The starting design was a nanobody (VHH) of 123 residues, set against a DUF6265 domain-containing protein from Pseudomonadota. Its three CDR loops and part of its framework lay across the target's strands and neighbouring loops. All structures and outcomes described here were computed predictions, and none was measured in an experiment.

Target sequence: MGLAGWIIAMALQAGALPSLPAPPSLPCWIEGRWVSEEAEGKWTEENWTGCRAQTMLGTGRGGRADAVTSYEFMRIARNENGDLMFYGSPFGNPAAAFRAVRAGPAEVVFVNPNHTYPQRIRYWMEDGMLLAEASMIDGSKPQAWRYKRVAVK

Starting nanobody: EVQLLESGGGEVQPGGSLRLSCAASGFTSSDPTMSWYRQAPGKQREWVSTIIGEDFTYYAESVKGRFTISRDNAKNTLYLQMSSLRAEDTAVYYCAKRVTDTKGGEITAYFYWGQGTLVTVKP

The two are predicted to dock like this:
């Protein structure tokens, strides 16, 4: 399994060299407007552009009833080394950067082990729902959100 | 039924090495996270190392450079190669696997723990 399943074109029919892992694809499946179910008046949403020029832009906001209580600017892009990165700027503060360590057609995991909290951010899809989770590097102290895609009205 | 079974503990002289194993069975979760923790007598359990997905590894400062976490996905087995062991490494070592449960419209995460394997570094 693993590396044996694909071969970089430069190492084509030669056969002996181990394949390098493909760079992770941008998680274009996150695109859309995503709204959580409300619980006790609390709500959370994320909005993400589609992929263009190796970049997705996002916003998050949370609130209670008619008041916004938090917001965040987000970006998924590649750094100069080609690593897939998540940048989060709560309240517009300087961004914290997280590097992707897992990426697939319906899941992506970003980490920053040097951040106080979170150190790990996971997005994945189940049954058309976007799920998001923030945690420590080992997965402890999780906070999680379940979002429905908002239809255009 | 899910199980985590640690092995490989024992007594060792300072500067010695041990390889711990943790066989995982019965897990269906796609959560990519497995970890080692340890608990010394009279102390709280502490994080030692975490592996995420294929090869991304992270270590507590106290063990960095001396311990190596790895996994063999074909055997569903997690390893901890310990070297340059010191007296302060004496502890019961626990394997932990995180599982995320998304049924019922809520997201919960569970840690499953093995029974532990004792490592004793003789004075």
């Amino acid at each position: 399994m693993g590396l044996a399943g694909w071969i970089i074109a430069m190492a084509l029919q030669a056969g002996a060299l181990p394949s390098l892992p493909a760079p992770p694809s941008l998680p274009c499946w996150i695109e859309g407007r995503w709204v959580s179910e409300e619980a006790e008046g609390k709500w959370t949403e994320e909005n993400w552009t589609g992929c263009r020029a190796q970049t997705m832009l996002g916003t998050g906001r949370g609130g209670r009833a008619d008041a916004v209580t938090s917001y965040e600017f987000m970006r998924i892009a590649r750094n100069e080394n080609g690593d897939l990165m998540f940048y989060g700027s709560p309240f517009g503060n300087p961004a914290a950067a997280f590097r992707a360590v897992r990426a697939g057609p319906a899941e992506v995991v970003f980490v920053n082990p040097n951040h106080t909290y979170p150190q790990r951010i996971r997005y994945w899809m189940e049954d058309g729902m976007l799920l998001a989770e923030a945690s420590m590097i080992d997965g402890s102290k999780p906070q999680a959100w379940r979002y429905k895609r908002v239809a255009v009205k | 039924e899910v199980q985590l079974l640690e092995s490989g503990g024992g007594e060792v002289q300072p500067g010695g090495s041990l390889r711990l194993s943790c066989a995982a069975s019965g897990f269906t979760s796609s959560d990519p996270t497995m970890s080692w923790y340890r608990q010394a007598p009279g102390k709280q359990r502490e994080w030692v190392s975490t592996i995420i997905g294929e090869d991304f590894t992270y270590y507590a400062e106290s063990v960095k450079g001396r311990f190596t976490i790895s996994r063999d996905n074909a055997k569903n087995t997690l390893y901890l190669q310990m070297s340059s062991l010191r007296a302060e490494d004496t502890a019961v070592y626990y394997c932990a696997k995180r599982v995320t449960d998304t049924k019922g419209g809520e997201i919960t995460a569970y840690f499953y723990w093995g029974q532990g394997t004792l490592v004793t570094v003789k004075p």

Residues are numbered sequentially along each chain, without an antibody numbering scheme. In CDR1, the nanobody's D31 formed a salt bridge and T33 a hydrogen bond with the target's R120. Its Y37, W47 and T50 gathered around the target's D138, while I52, F56 and Y58 of CDR2 covered a hydrophobic patch made of the target's V101, P113 and I137. In CDR3, R98 paired with the target's E133, and T100, T102, I107 and F111 extended the interface.

The first step changed the nanobody from G to F at position 53, in CDR2, and predicted affinity increased greatly. Glycine had only grazed the target's R102, whereas phenylalanine rested against both R102 and the target's V109. The ring probably filled vacant space over the valine and the hydrocarbon part of the arginine. This variant became the current lead.

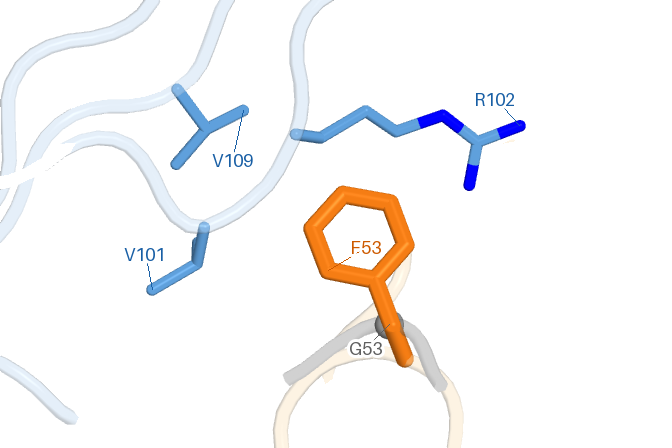
G to F at position 53 beside the target's V101, R102 and V109, with the old side chain in gray, the new one in orange and target residues in blue. Only one of the repeated predictions is pictured each time, with dashes for its possible hydrogen bonds; a bond that most other predictions lack is treated as absent in the text.

The next step combined T to N at position 50 with G to D at position 104, and the variant ranked far worse than the current lead. T50 in CDR2 had leaned on the target's D138, while G104 in CDR3 had made no consistent contact. The mutant could not be placed reliably on the target, and the effects of the two mutations could not be separated. Neither was kept.

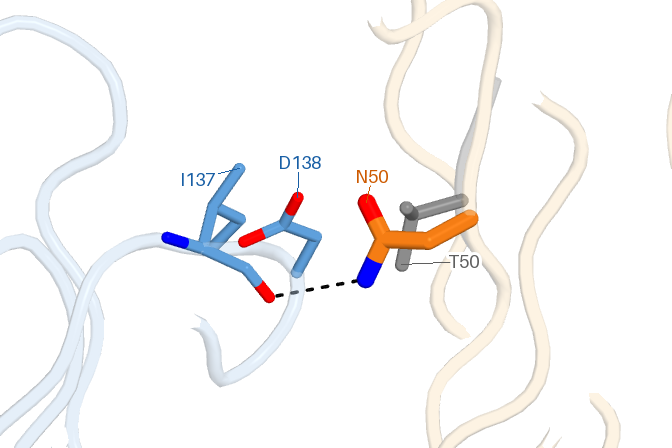
T to N at position 50, with the target's I137 and D138.

With F to V at position 56, the modelled interface improved. Both side chains at this CDR2 site touched the target's V101, and elsewhere the nanobody's T33 lost its packing against the target's D138, so the contacts did not explain the gain. A compact, branched side chain may simply have fitted more easily than a ring. V56 joined F53 in the current lead.

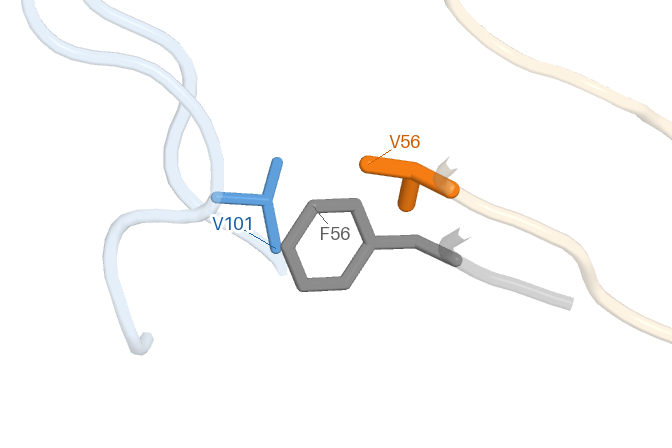
F to V at position 56, next to the target's V101.

Changing I to T at position 52 made predicted affinity much lower. In the current lead, this CDR2 isoleucine lay against the target's R120, but with threonine no dependable binding arrangement emerged. The smaller, more polar residue was probably a poor cover for the arginine's hydrocarbon stem, and it was discarded.

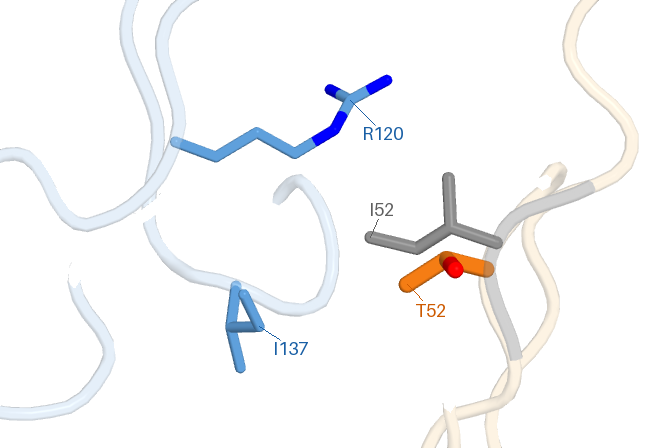
I to T at position 52, with the target's R120 and I137.

E to V at position 54 and G to K at position 104, made together, ranked worse. E54 in CDR2 had formed a salt bridge with the target's R102, while valine found no lasting partner. The backbone of G104 had by now acquired a hydrogen bond to the target's R146, which lysine only brushed. Either the lost charge pair or the new positive charge near an arginine could have contributed, and the current lead stood.

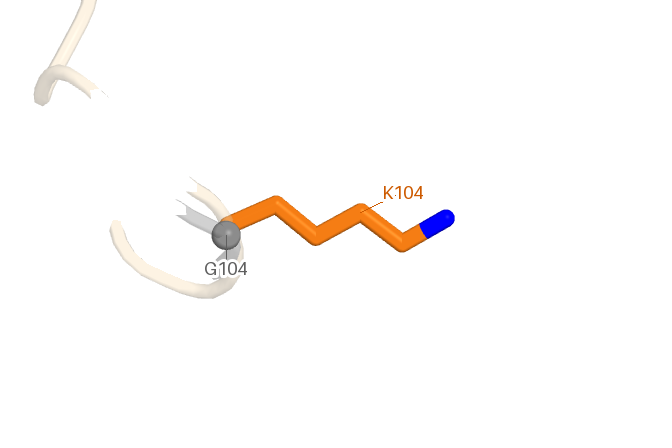
G to K at position 104, with no target residue near enough to be drawn.

When T to E at position 102 accompanied G to K at position 104, predicted affinity decreased. The nanobody's T102 had hydrogen-bonded to the target's E126 and nestled against E126 and L131. Glutamate gained a salt bridge to the target's R146 but brought its negative charge close to E126, a repulsion that may have outweighed the gain. The lysine scarcely reached the target's E37, and CDR3 lost its backbone hydrogen bonds to R146. Both mutations were dropped, their separate effects unknown.

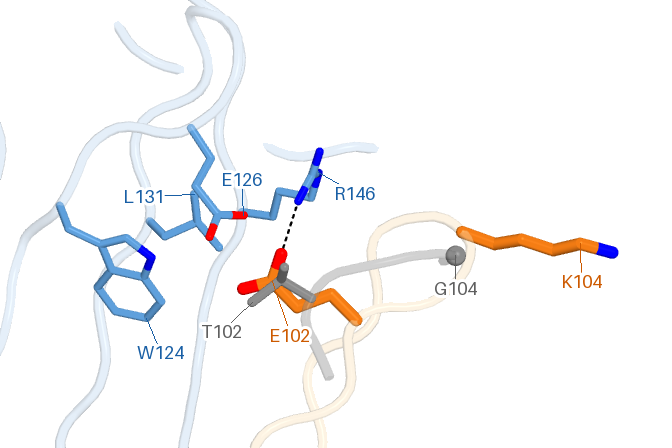
T to E at position 102 and G to K at position 104, with the target's W124, E126, L131 and R146.

A single mutation, T to Y at position 102, caused the modelled interface to deteriorate sharply. Tyrosine lay against the target's W124 and L131 but gave up the hydrogen bond to E126, and the loop's backbone bonds to the target's R146 also disappeared. The site seemed to suit a small hydroxyl side chain better than a bulky ring, so threonine stayed.

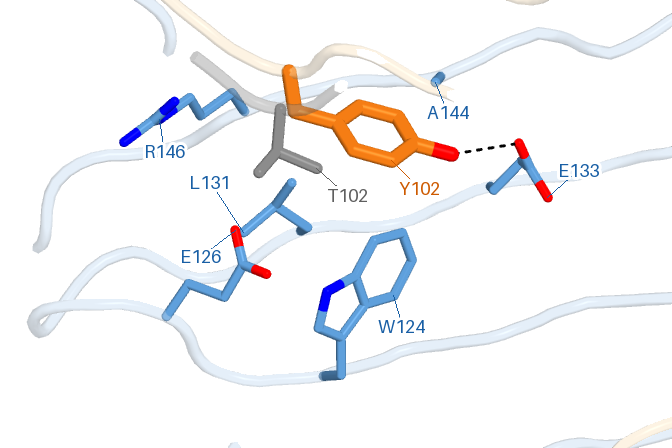
T to Y at position 102, among the target's W124, E126, L131, E133, A144 and R146.

Pairing E to V at position 54 with K to R at position 103 gave a variant that ranked far worse. Valine replaced the salt bridge to the target's R102 with a glancing contact, and arginine lost the lysine's faint touch on the target's R146. The nanobody also shifted, and its G104 and G105 lost their backbone bonds to R146. That shift may have accounted for the size of the decline, but it could not be assigned to either mutation. Neither was carried forward.

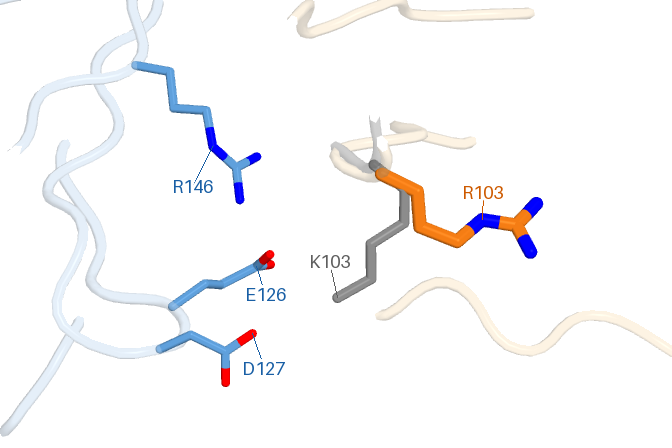
K to R at position 103, with the target's E126, D127 and R146.

After R to Y at position 98, predicted affinity was far lower. Although close to the target's positively charged R120, this CDR3 arginine had made a salt bridge with E133 and a hydrogen bond to the backbone of G139 on the target. The tyrosine variant had no reliable placement, plausibly because a neutral ring could not reproduce those interactions. R98 was retained.

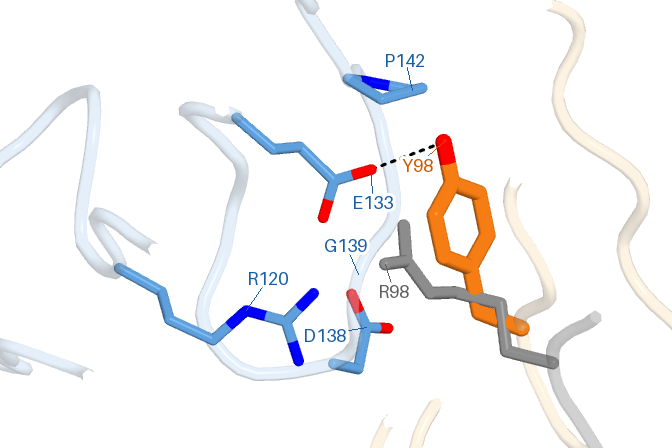
R to Y at position 98, with the target's R120, E133, D138, G139 and P142.

The mutation Y to V at position 58 ranked worse and was set aside. Valine still met the target's P113 and I137, as tyrosine had, and the only contact lost was the distant backbone bond from G104 to the target's R146. The contacts offered no clear cause, though the broad ring may have covered this patch more fully.

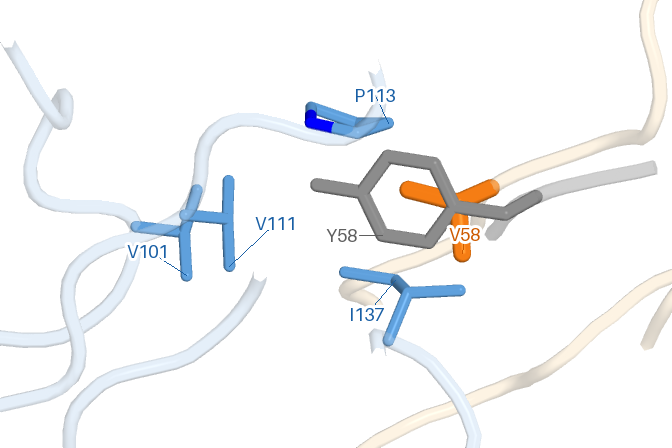
Y to V at position 58, with the target's V101, V111, P113 and I137.

Substituting E to K at position 106 left predicted affinity about the same, and the current lead was unchanged. Either side chain merely skimmed the target's R146. The backbone hydrogen bonds from the nanobody's T102, G104 and G105 to R146 vanished without evident cost, suggesting that their loss had not been the main cause of earlier declines.

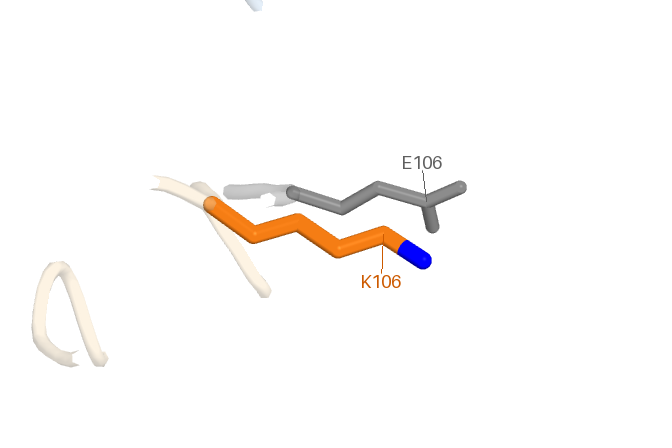
E to K at position 106, with no target residue close enough to appear.

With T to R at position 50, the modelled interface deteriorated severely. Threonine had sat against the target's D138, and although arginine might seem a natural partner for aspartate, the variant could not be positioned with confidence. There was probably too little room for a long side chain where the nanobody's Y37 and W47 also met D138. T50 remained.

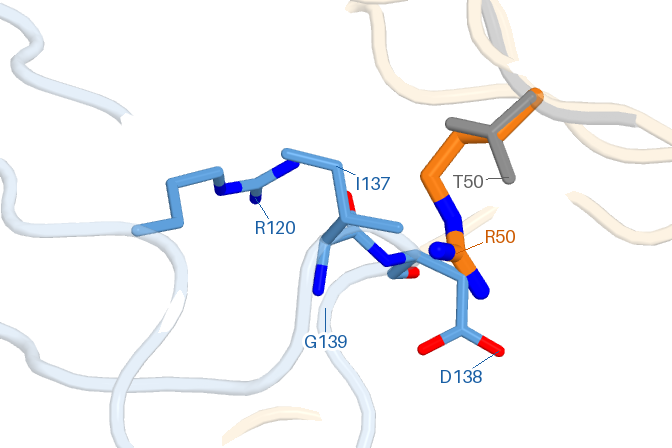
T to R at position 50, overlaid on the earlier design's pose, with the target's R120, I137, D138 and G139.

Changing F to T at position 111 decreased predicted affinity. The CDR3 phenylalanine had lain over the target's G139 and S140, whereas threonine held no stable contact. Such small target residues leave their backbone accessible to a flat ring, and threonine was probably too short to reach it. The mutation was not kept.

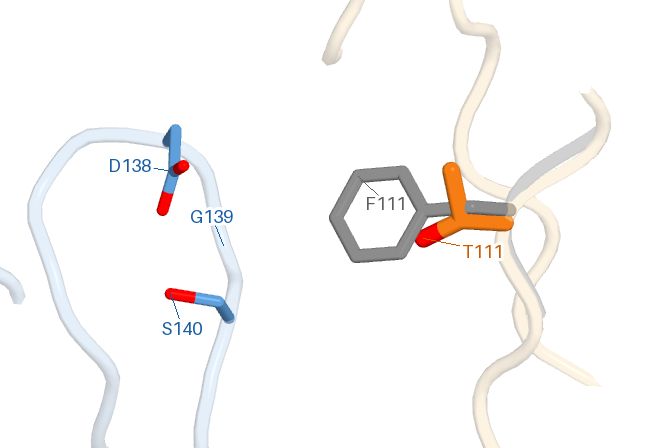
F to T at position 111, with the target's D138, G139 and S140.

V to I at position 56 ranked about level with the current lead. Isoleucine reached the target's R102 as well as V101, and the nanobody's P32 and Y58 gained contacts with the target's R122 and V111, respectively. However, its D55 lost a salt bridge to R102. The changes may have offset each other, and valine stayed.

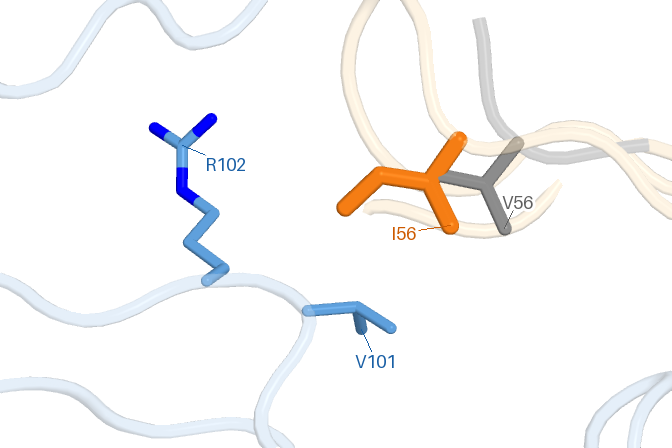
V to I at position 56, with the target's V101 and R102.

For F to Y at position 53, predicted affinity was essentially unchanged. Both rings sat against the target's R102, E107 and V109, and tyrosine added a hydrogen bond to E107. A bond of this kind often gains little because it replaces bonds to water. The current lead kept phenylalanine.

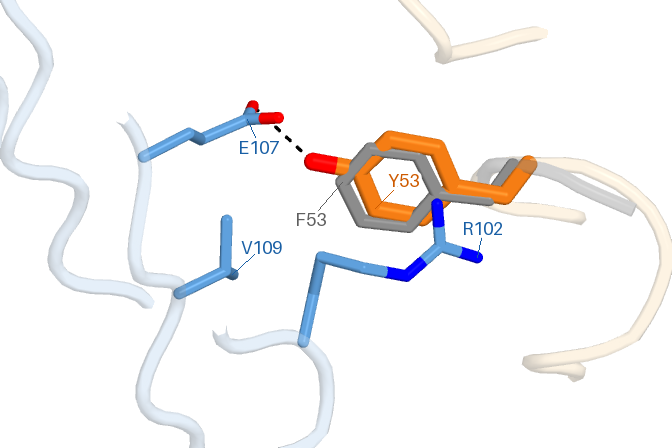
F to Y at position 53, with the target's R102, E107 and V109.

Another step combined I to L at position 52 with A to V at position 109, and predicted affinity was higher. Leucine maintained the contact with the target's R120, while valine in CDR3 settled against the target's P142, which alanine had hardly reached. The gain came despite the loss of salt bridges from E54 and D55 to the target's R102 and of the backbone bond from T102 to the target's R146. Better hydrophobic fit was a plausible cause, although neither mutation was tested alone. Both entered the current lead.

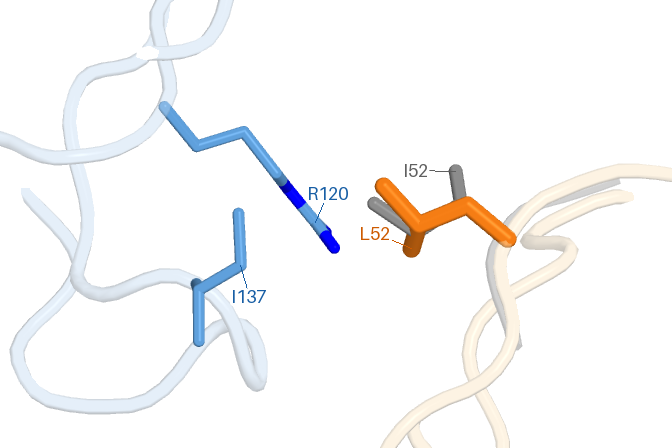
I to L at position 52, with the target's R120 and I137.

D to T at position 31 ranked far worse and was rejected. In the current lead, this CDR1 aspartate made only marginal contact with the target's R120, yet the threonine variant had no trustworthy placement. So slight a contact did not explain the result, though longer-range attraction to the arginine may have mattered.

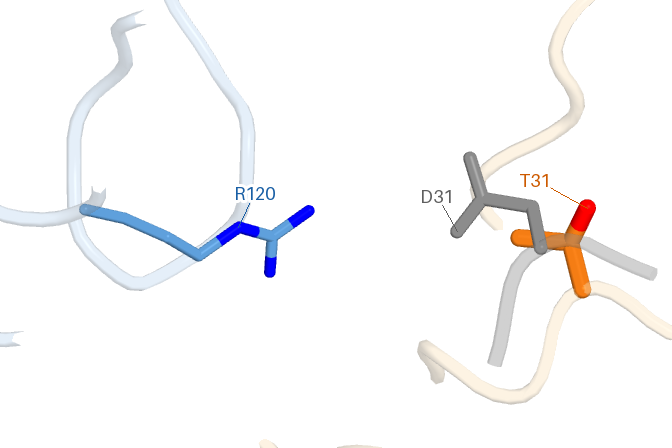
D to T at position 31, overlaid on the earlier design's pose, with the target's R120.

With F to N at position 53, the modelled interface deteriorated. Asparagine still met the target's R102 but no longer reached the target's V109, supporting the inference that a ring helped by spanning both. Phenylalanine was retained.

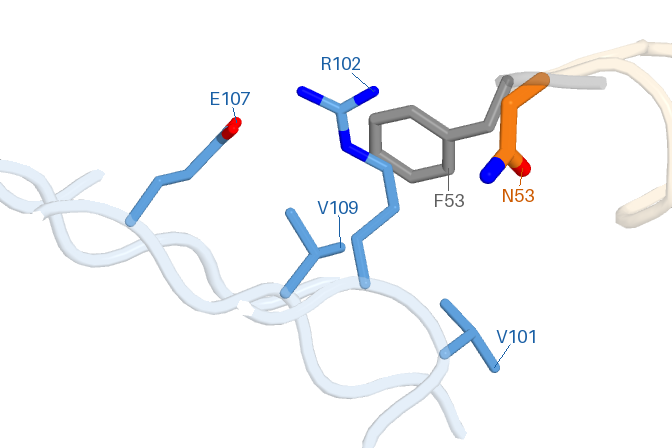
F to N at position 53, with the target's V101, R102, E107 and V109.

The best design overall carried I to L at position 52, G to F at position 53, F to V at position 56 and A to V at position 109. It ranked far better than the start, and its interface was predicted with confidence.

Final nanobody: EVQLLESGGGEVQPGGSLRLSCAASGFTSSDPTMSWYRQAPGKQREWVSTILFEDVTYYAESVKGRFTISRDNAKNTLYLQMSSLRAEDTAVYYCAKRVTDTKGGEITVYFYWGQGTLVTVKP

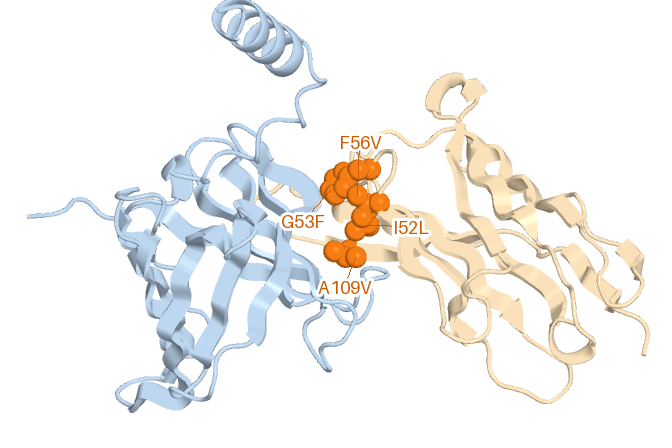
The whole final complex, with the target in pale blue, the nanobody in pale orange and the side chains that differ from the start as orange spheres.

Against this target, the predictions favored hydrophobic side chains sized to their sites. In the binder's CDR2, that meant an aromatic ring at position 53 over the target's R102 and V109, valine or isoleucine at 56 against V101, leucine or isoleucine at 52 along R120, and tyrosine at 58 over P113 and I137. In CDR3, they favored phenylalanine at 111 over the target's G139 and S140 and, at least together with leucine at 52, valine at 109 against P142.

The favored polar residues on the binder were arginine at 98 for the target's E133 and G139, threonine at 102 for E126, threonine at 50 beside D138, and aspartate at 31 near R120. The predictions disfavored small polar replacements at the hydrophobic sites, a long side chain at 50, a bulky one or possibly an acidic one at 102, and the neutral replacements tried at 31 and 98. An extra hydrogen bond at 53 or a charge reversal at 106 made little predicted difference.